Mutating a minibinder against a MerR family regulator

The target was a MerR family transcriptional regulator from Paeniclostridium sordellii.

Target sequence: MIRTYRKMKKITQKELAEKLNVSQGYISKLEKGHGNPTLEQIIHLADALGISAYSLASWLIDMKLMADYNTEYANELGVFIA

Starting binder sequence: PSAPERALPAPFPGFERARSLLIQIVALGDTSEEGKRLIREPFRLLRETKRTMDAFADGKITDAQFARRVRAITREARRVVRKIEARLRRVRQ

In silico complex, binder last:
């Protein structure tokens, strides 16, 4: 989602990083789904990308749940998923 | 760019609602095959959404193709939410 909308707006990772006052490496990590951004960072990312902060937050939560669905949390929530 | 993109829901606007409803179905003890199939649908759509986003970011699809795929996913997500809502009503009866 972050990489997709960044590319849609035709801005570089470096430009996005500068806008958020973070490193380019941190933006790269977030784009790969490995970061844990703060709520403030989520709001600033969403604004910079021209998307809803709720949409970005929902995506990040859903990606986490999907990863956990294949691991520990699937056993707790997934009585009906298997 | 902000108003149309801010007004455009995420490619999966029904996933939050679908998750909430599925948690309720699970809490009510629904072990039916219909319930099991319905639980899988939001995750399938989420994977399809991720694939569509990656294809755009990789330059494999155009803006128009991306928008068309997002609209199709959104319509399907609404249908899935309606099915889950209907199942929840039946389980509560």
């Amino acid at each position: 989602m972050i990489r997709t909308y960044r590319k849609m707006k035709k801005i570089t990772q470096k430009e996005l990083a500068e806008k958020l006052n973070v490193s380019q490496g941190y933006i790269s990590k977030l784009e790969k789904g490995h970061g844990n951004p703060t709520l403030e960072q989520i709001i600033h990312l969403a604004d910079a990308l021209g998307i809803s902060a709720y949409s970005l937050a929902s995506w990040l939560i859903d990606m986490k749940l999907m990863a956990d669905y294949n691991t520990e949390y699937a056993n707790e929530l997934g009585v009906f998923i298997a | 760019p902000s108003a149309p993109e801010r007004a455009l829901p995420a490619p999966f606007p029904g996933f939050e609602r679908a998750r909430s409803l599925l948690i309720q179905i699970v809490a009510l003890g629904d072990t039916s095959e219909e319930g099991k199939r319905l639980i899988r649908e939001p995750f399938r759509l989420l994977r399809e959404t991720k694939r569509t986003m990656d294809a755009f970011a990789d330059g494999k699809i155009t803006d128009a193709q991306f928008a068309r795929r997002v609209r199709a996913i959104t319509r399907e997500a609404r249908r899935v939410v309606r099915k889950i809502e209907a199942r929840l009503r039946r389980v509560r009866q």

All structures, and all judgments of whether a mutation raised, lowered or preserved binding, were computed rather than measured.

The first variant carried L8→M in binder helix 1, where the leucine had no lasting contact with the target. With this mutation, the binder was expected to bind about as tightly as before. The methionine lay against target Y5, but binder V26 and I39 lost contact with target F80, perhaps cancelling any gain. The starting design remained the parent, the best design so far.

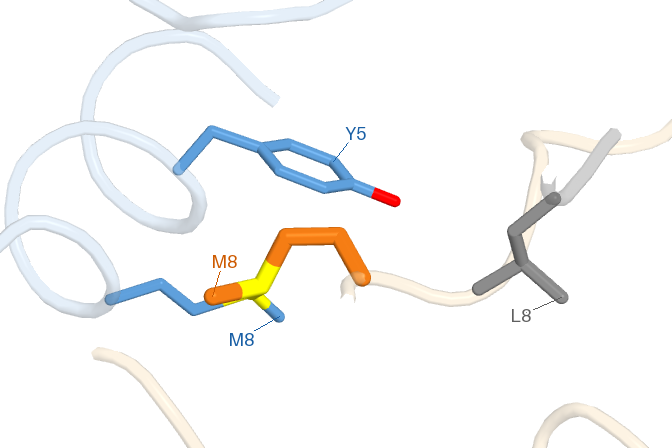
L8→M near target Y5 and M8, with the old binder laid onto the new pose (old side chain gray, new one orange, target residues blue). Here and below, any dashes link polar atoms that lie close in one sampled model; a bond that most other predictions lack is treated as absent in the text.

R40→I and M53→T both lay in helix 2. Binder R40 had no regular partner, whereas M53 nestled against target M1, T4 and W59 and made a backbone hydrogen bond to T4. The substitutions greatly reduced predicted affinity, and the variant could not be placed reliably on the target. A short, branched threonine probably could not fill the methionine's space, although R40→I may have shared the blame.

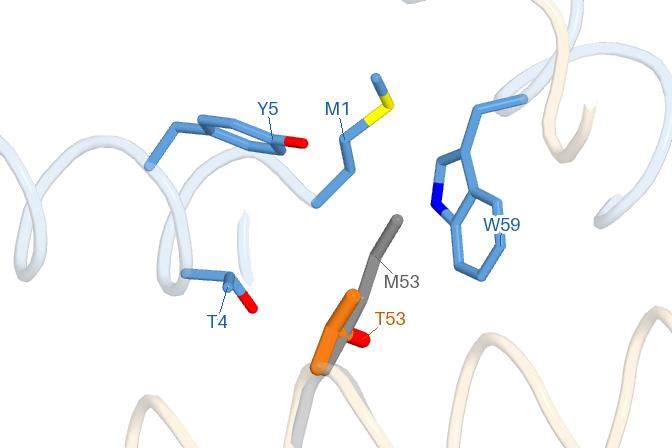
M53→T among target M1, T4, Y5 and W59, with the variant laid onto the parent's pose.

Consider T31→N, at a binder loop position with no persistent target contact. It left predicted binding about the same and was not kept. The asparagine found no partner either. The binder shifted, bringing its K50 against target M63 and drawing its V26 and I39 away from target F80, apparently an even exchange.

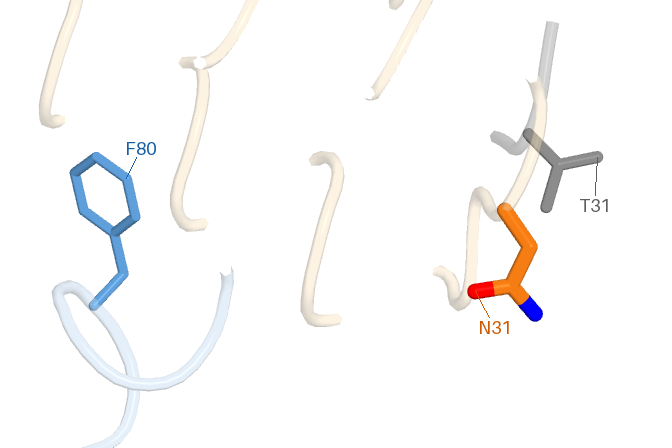
T31→N, shown with target F80.

A57→G removed a methyl group in helix 2 that rested on target R3 and T4. Predicted affinity was compromised, and no dependable binding arrangement emerged. Glycine offers no side chain for packing and tends to destabilize helices, and either effect could have accounted for the loss.

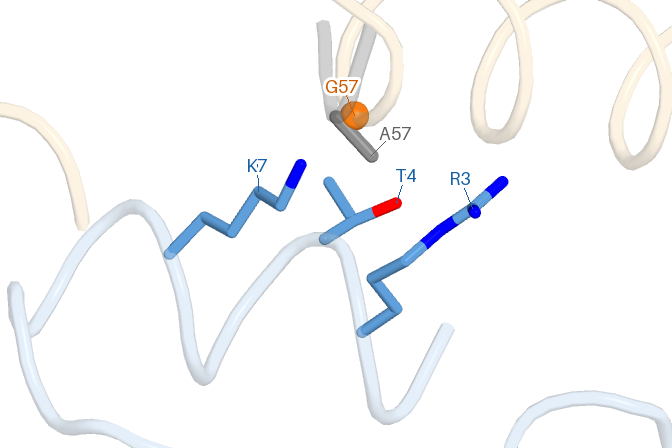
A57→G beside target R3, T4 and K7.

R40→W, F43→N and D58→W came together in helix 2. In the parent, R40 was unengaged, F43 pressed against target M66 and Y69, and D58 formed a salt bridge with target R3. Grafting these mutations onto the parent loosened its modelled grip and left its placement uncertain. Putting a small polar residue against a hydrophobic patch was a plausible cause, but its effect could not be separated from those of the tryptophans.

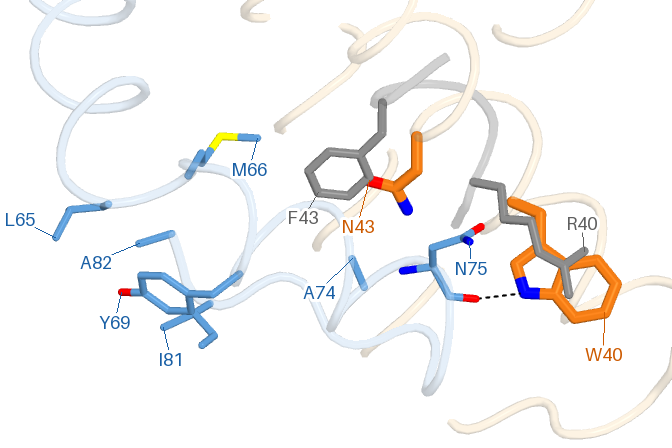
F43→N and R40→W, with target residues including L65, M66, Y69 and I81.

Another variant combined E5→L in helix 1 with F43→L and M53→K in helix 2. Binder E5 had no stable contact, F43 met target M66 and Y69, and M53 met target M1, T4 and W59. The combination was predicted to impair binding severely, and it yielded no trustworthy complex. Lysine would bring a charge into a largely nonpolar site, and leucine would cover less surface than phenylalanine. Both variants that replaced M53 fared very poorly, suggesting that this residue mattered, though neither isolated it.

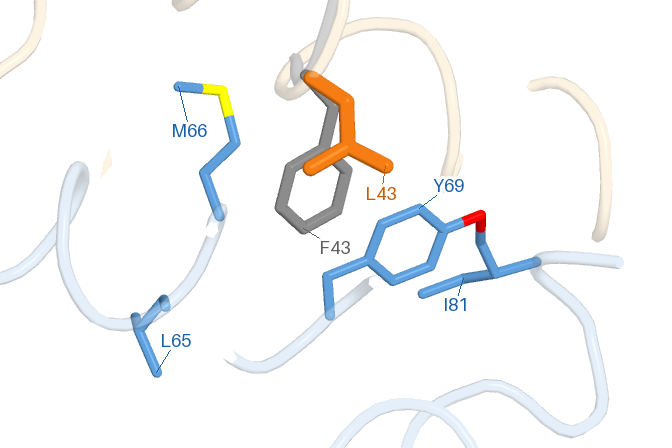
F43→L near target L65, M66, Y69 and I81, with the variant laid onto the parent's pose.

V26→I in helix 1 was joined by K36→L and K50→R in helix 2. Binder V26 and K36 both touched target F80, while K50 lay along target W59. With these mutations, the binder was expected to bind less tightly. Its R50 kept target W59 and added M63, but I26 moved to target L77, L36 made no lasting contact, and binder I39 also left target F80. The loss of packing around that aromatic ring may have outweighed the additions.

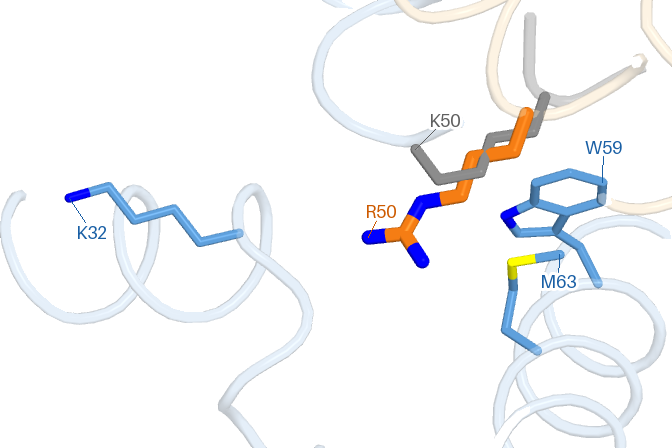
K50→R with target K32, W59 and M63.

D30→M changed a loop residue that only grazed target F80, and the accompanying K36→F changed a helix 2 residue that leaned on the same ring. These substitutions sharply reduced computed affinity. The binder's position could not be established, so no new contacts explained the result. Simply offering target F80 more hydrophobic neighbors was evidently not enough.

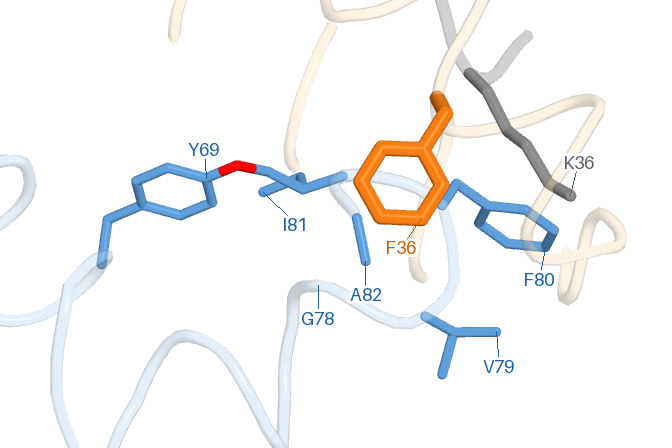
K36→F near target Y69, F80 and I81, with the variant laid onto the parent's pose.

Now take L8→M together with P42→R in helix 2, where neither original residue had a steady target partner. The pair helped predicted binding, and this variant became the parent. In a shifted pose, binder R42 formed a salt bridge with target D62, and binder M8 met the target's own M8. Binder I39 and L46 lost target F80 and M63, respectively. Because L8→M alone had been neutral, P42→R was the likelier source of the gain, alone or in cooperation with it. Arginine supplied a complementary charge, and removing a proline may also have relaxed the helix.

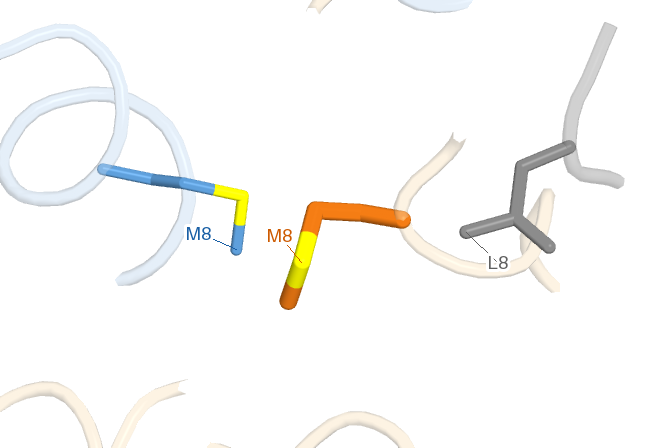
L8→M beside target M8, with the old binder laid onto the new pose.

L46→M altered a helix 2 leucine that sat against target D62. Expected affinity fell below that of the new parent. The methionine retained the contact, while binder P9 gained a backbone hydrogen bond to target Y5 and binder E16 a hydrogen bond to target S58. These contacts did not explain the decline, though a more flexible side chain may have been costlier to hold in place.

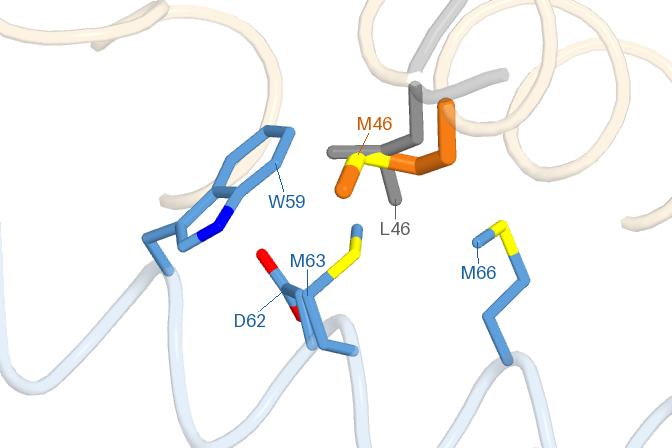
L46→M among target W59, D62, M63 and M66.

P9→D replaced a helix 1 proline that had no consistent contact with the target. Grafting it onto the parent improved the modelled grip, and it was carried forward. The aspartate itself only brushed target Y5, but binder P4 now met target M8, binder E16 hydrogen-bonded to target S55, and binder L46 reached target W59. The benefit was probably indirect, with helix 1 settling more favorably once the proline was gone.

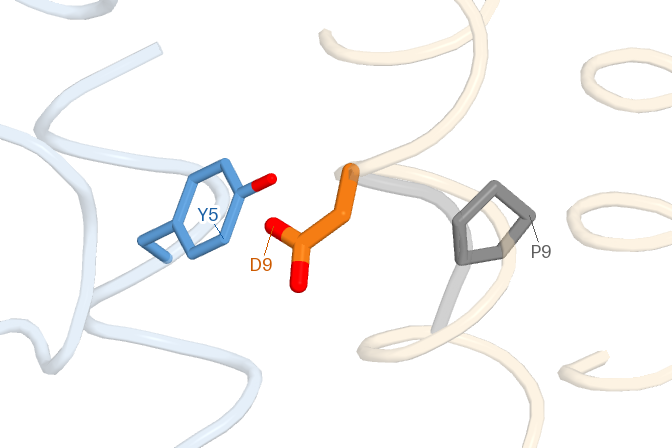
P9→D beside target Y5.

T31→V in the loop was combined with T49→S and D54→N in helix 2. Binder T49 rested on target W59, whereas T31 only skimmed target L77 and D54 lightly touched target R3 and T4. By prediction, the set probably impaired binding. Binder S49 still met W59 and N54 still grazed R3, but V31 was disengaged and binder F12 lost target M1. Thinner packing around target W59 and M1 was one possible cause, with no single mutation clearly responsible.

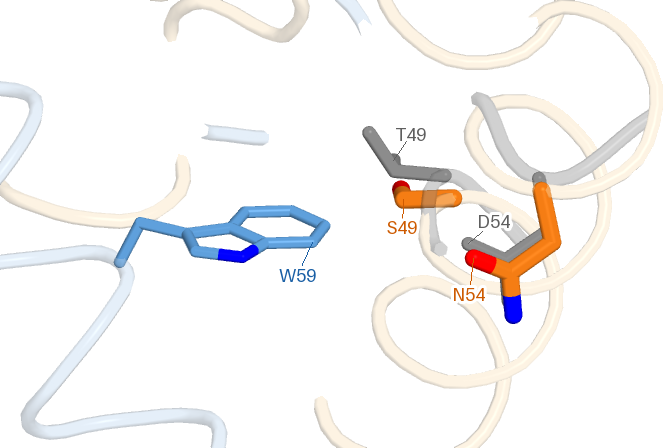
T49→S and D54→N, shown with target W59.

E5→H and E16→K in helix 1, with D58→L in helix 2, replaced three acidic residues. In this parent, E5 touched target M8, E16 lay against target S55 and S58 with a hydrogen bond to S55, and D58 paired with target R3. With these mutations, the binder was expected to bind far less tightly. Its H5 and K16 held no partners, and L58 hardly reached R3. Binder P4 also lost target M8, and binder F12 lost target M1 and W59. The changes together appeared to have pried much of helix 1 from the target.

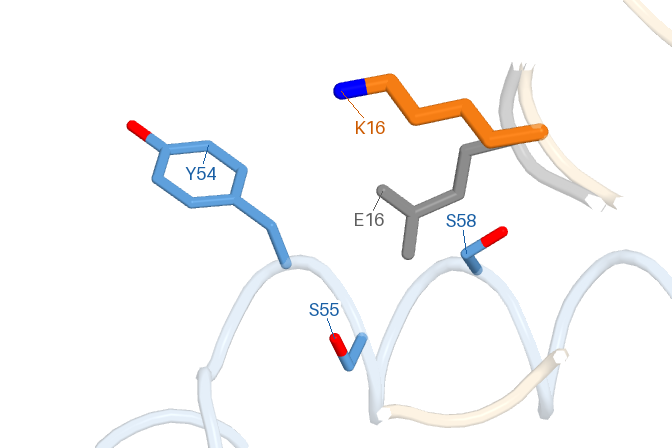
E16→K near target Y54, S55 and S58.

F12→L and I23→E in helix 1 were tested with F66→H in helix 3. Binder F12 covered target M1 and W59, I23 met target F80, and F66 met target M8. The substitutions reduced predicted affinity by a large margin. Binder L12 kept the phenylalanine's partners, but E23 and H66 made no stable contacts, and binder P4 left target M8. Polar residues presumably suited these nonpolar surfaces poorly and may have disturbed the binder's fold, although the smaller leucine could also have contributed.

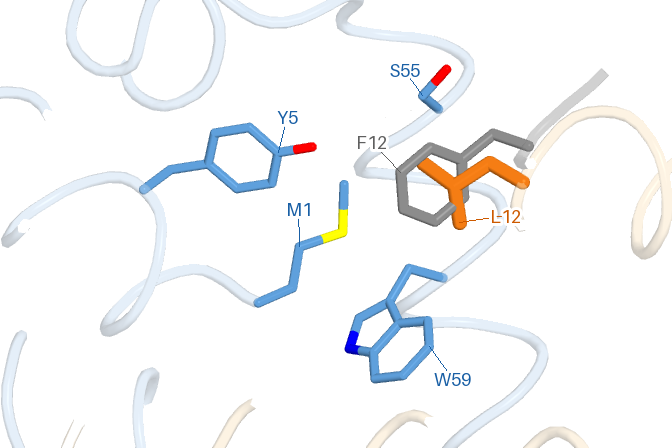
F12→L among target M1, Y5, S55 and W59.

Consider next I39→T, at a helix 2 position that lay against target E76 and F80 in the parent. It did not appreciably change predicted binding and was not adopted. The threonine gave up those contacts and only grazed target L77, suggesting that the isoleucine's packing had contributed little.

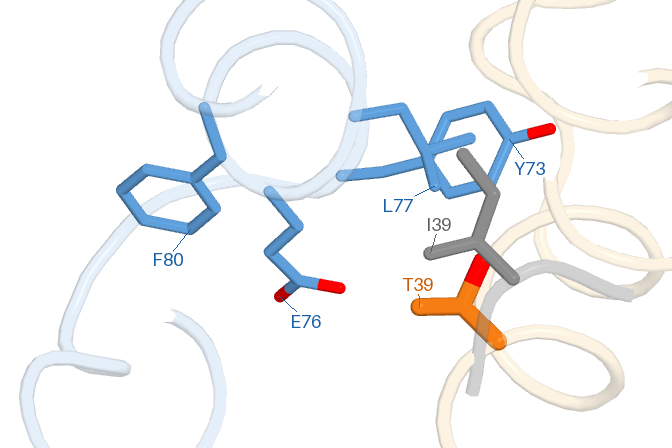
I39→T near target Y73, E76, L77 and F80.

P11→M, A57→D and V70→A fell in helices 1, 2 and 3, respectively. Of the original residues, only A57 engaged the target, at R3. Predicted affinity improved, and the variant became the parent. Binder D57 fitted against target R3 and T4, hydrogen-bonded to T4 and made a backbone hydrogen bond to target K7, while M11 and A70 had no steady partners. Binder E5 gained a salt bridge with target K9, and binder M8 added target M1 and T4. In exchange, the binder lost the P4 contact with target M8, the M53 backbone bond to target T4 and the D58 salt bridge with target R3. Aspartate plausibly suited this polar, basic stretch of the target, but the credit belonged to the three mutations jointly.

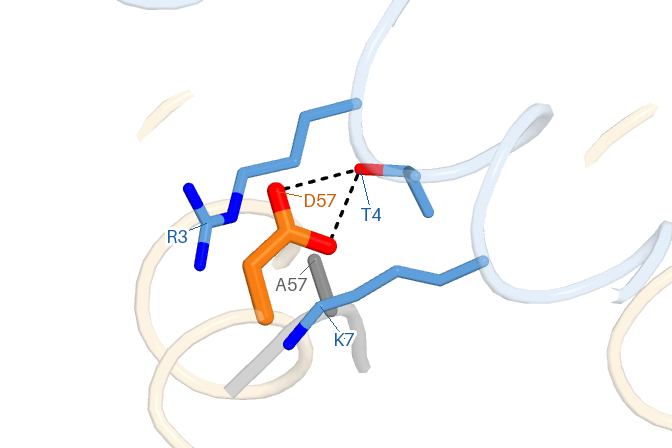
A57→D beside target R3, T4 and K7.

E5→V, R51→D and E76→Q likewise spanned helices 1, 2 and 3. Binder E5 touched target M8 and formed the salt bridge with target K9, whereas R51 and E76 had no regular contacts. The set was predicted to make little difference to binding and was not retained. Valine kept target M8 but lost the salt bridge, and D51 and Q76 remained unengaged. New packing of binder E16 with target S58 and binder F66 with target T4 may have compensated.

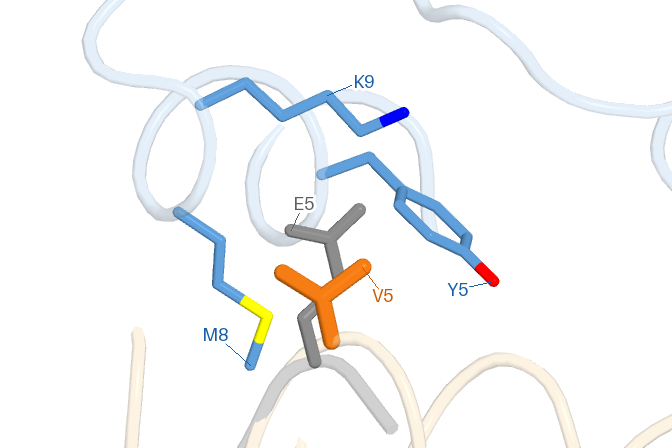
E5→V near target Y5, M8 and K9.

E5→V and E76→Q were also tried without R51→D, again replacing the partner of target M8 and K9 and an unengaged glutamate. With this pair, the binder was expected to bind about as tightly as the parent, which stayed in place. Binder V5 and P4 both met target M8, and binder E16 added target S58. The two variants together suggested that the salt bridge to target K9 was dispensable and that the charge at binder position 51 mattered little.

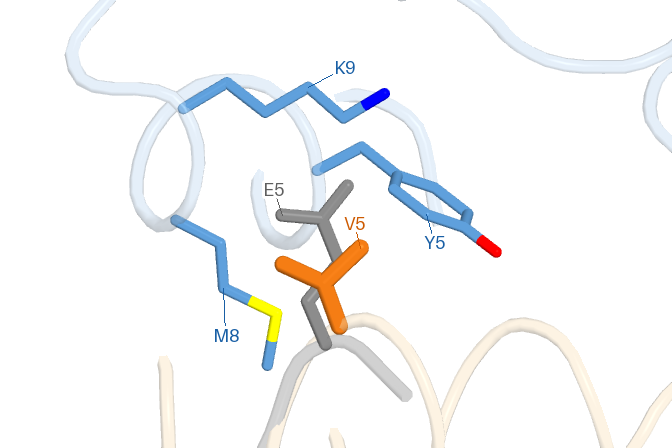
E5→V in the two-mutation variant, with target Y5, M8 and K9.

The best design overall carried L8→M, P9→D, P11→M, P42→R, A57→D and V70→A. It was predicted to bind far better than the starting design, and its interface was modelled with confidence.

Final binder sequence: PSAPERAMDAMFPGFERARSLLIQIVALGDTSEEGKRLIRERFRLLRETKRTMDAFDDGKITDAQFARRARAITREARRVVRKIEARLRRVRQ

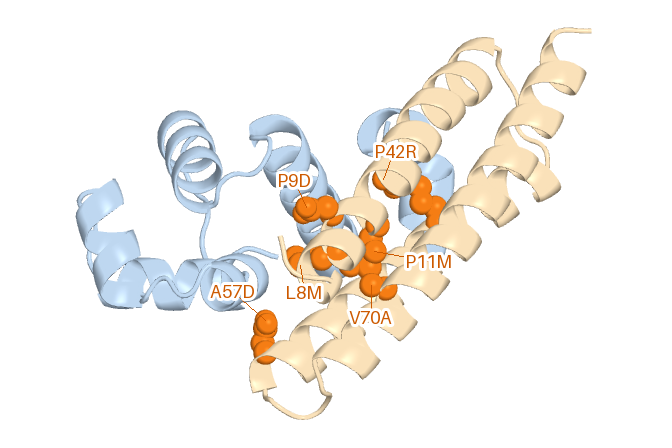
The final complex, with the target pale blue, the binder pale orange and the side chains that differ from the start as orange spheres.

Taken together, the predictions favored a binder that covered the target's M1, T4, Y5, M8 and W59 with sizeable nonpolar side chains, supplied by binder M8, F12, M53, F56 and F66. Binder L46, T49 and K50 completed the packing around target W59, with leucine preferred to methionine at 46, and the aromatic binder F43 covered target L65, M66 and A74.

Around this core, they favored complementary polar groups: arginines at binder 19 and 42 for target D62 and at 40 for target E72, glutamate at 16 for target S55, and aspartates at 9 and 57 for hydrogen bonds to target Y5 and T4, respectively. Replacing the helical prolines at binder 9, 11 and 42 accompanied every gain, though only P9→D was tested alone. Binder positions 5, 39, 51 and 76 tolerated some change. The predictions argued against glycine at binder 57 and, on the less certain evidence of combined mutations, against smaller or polar residues at 43, 53 and 66, a reversed charge at 16, and hydrophobic replacements for binder K36.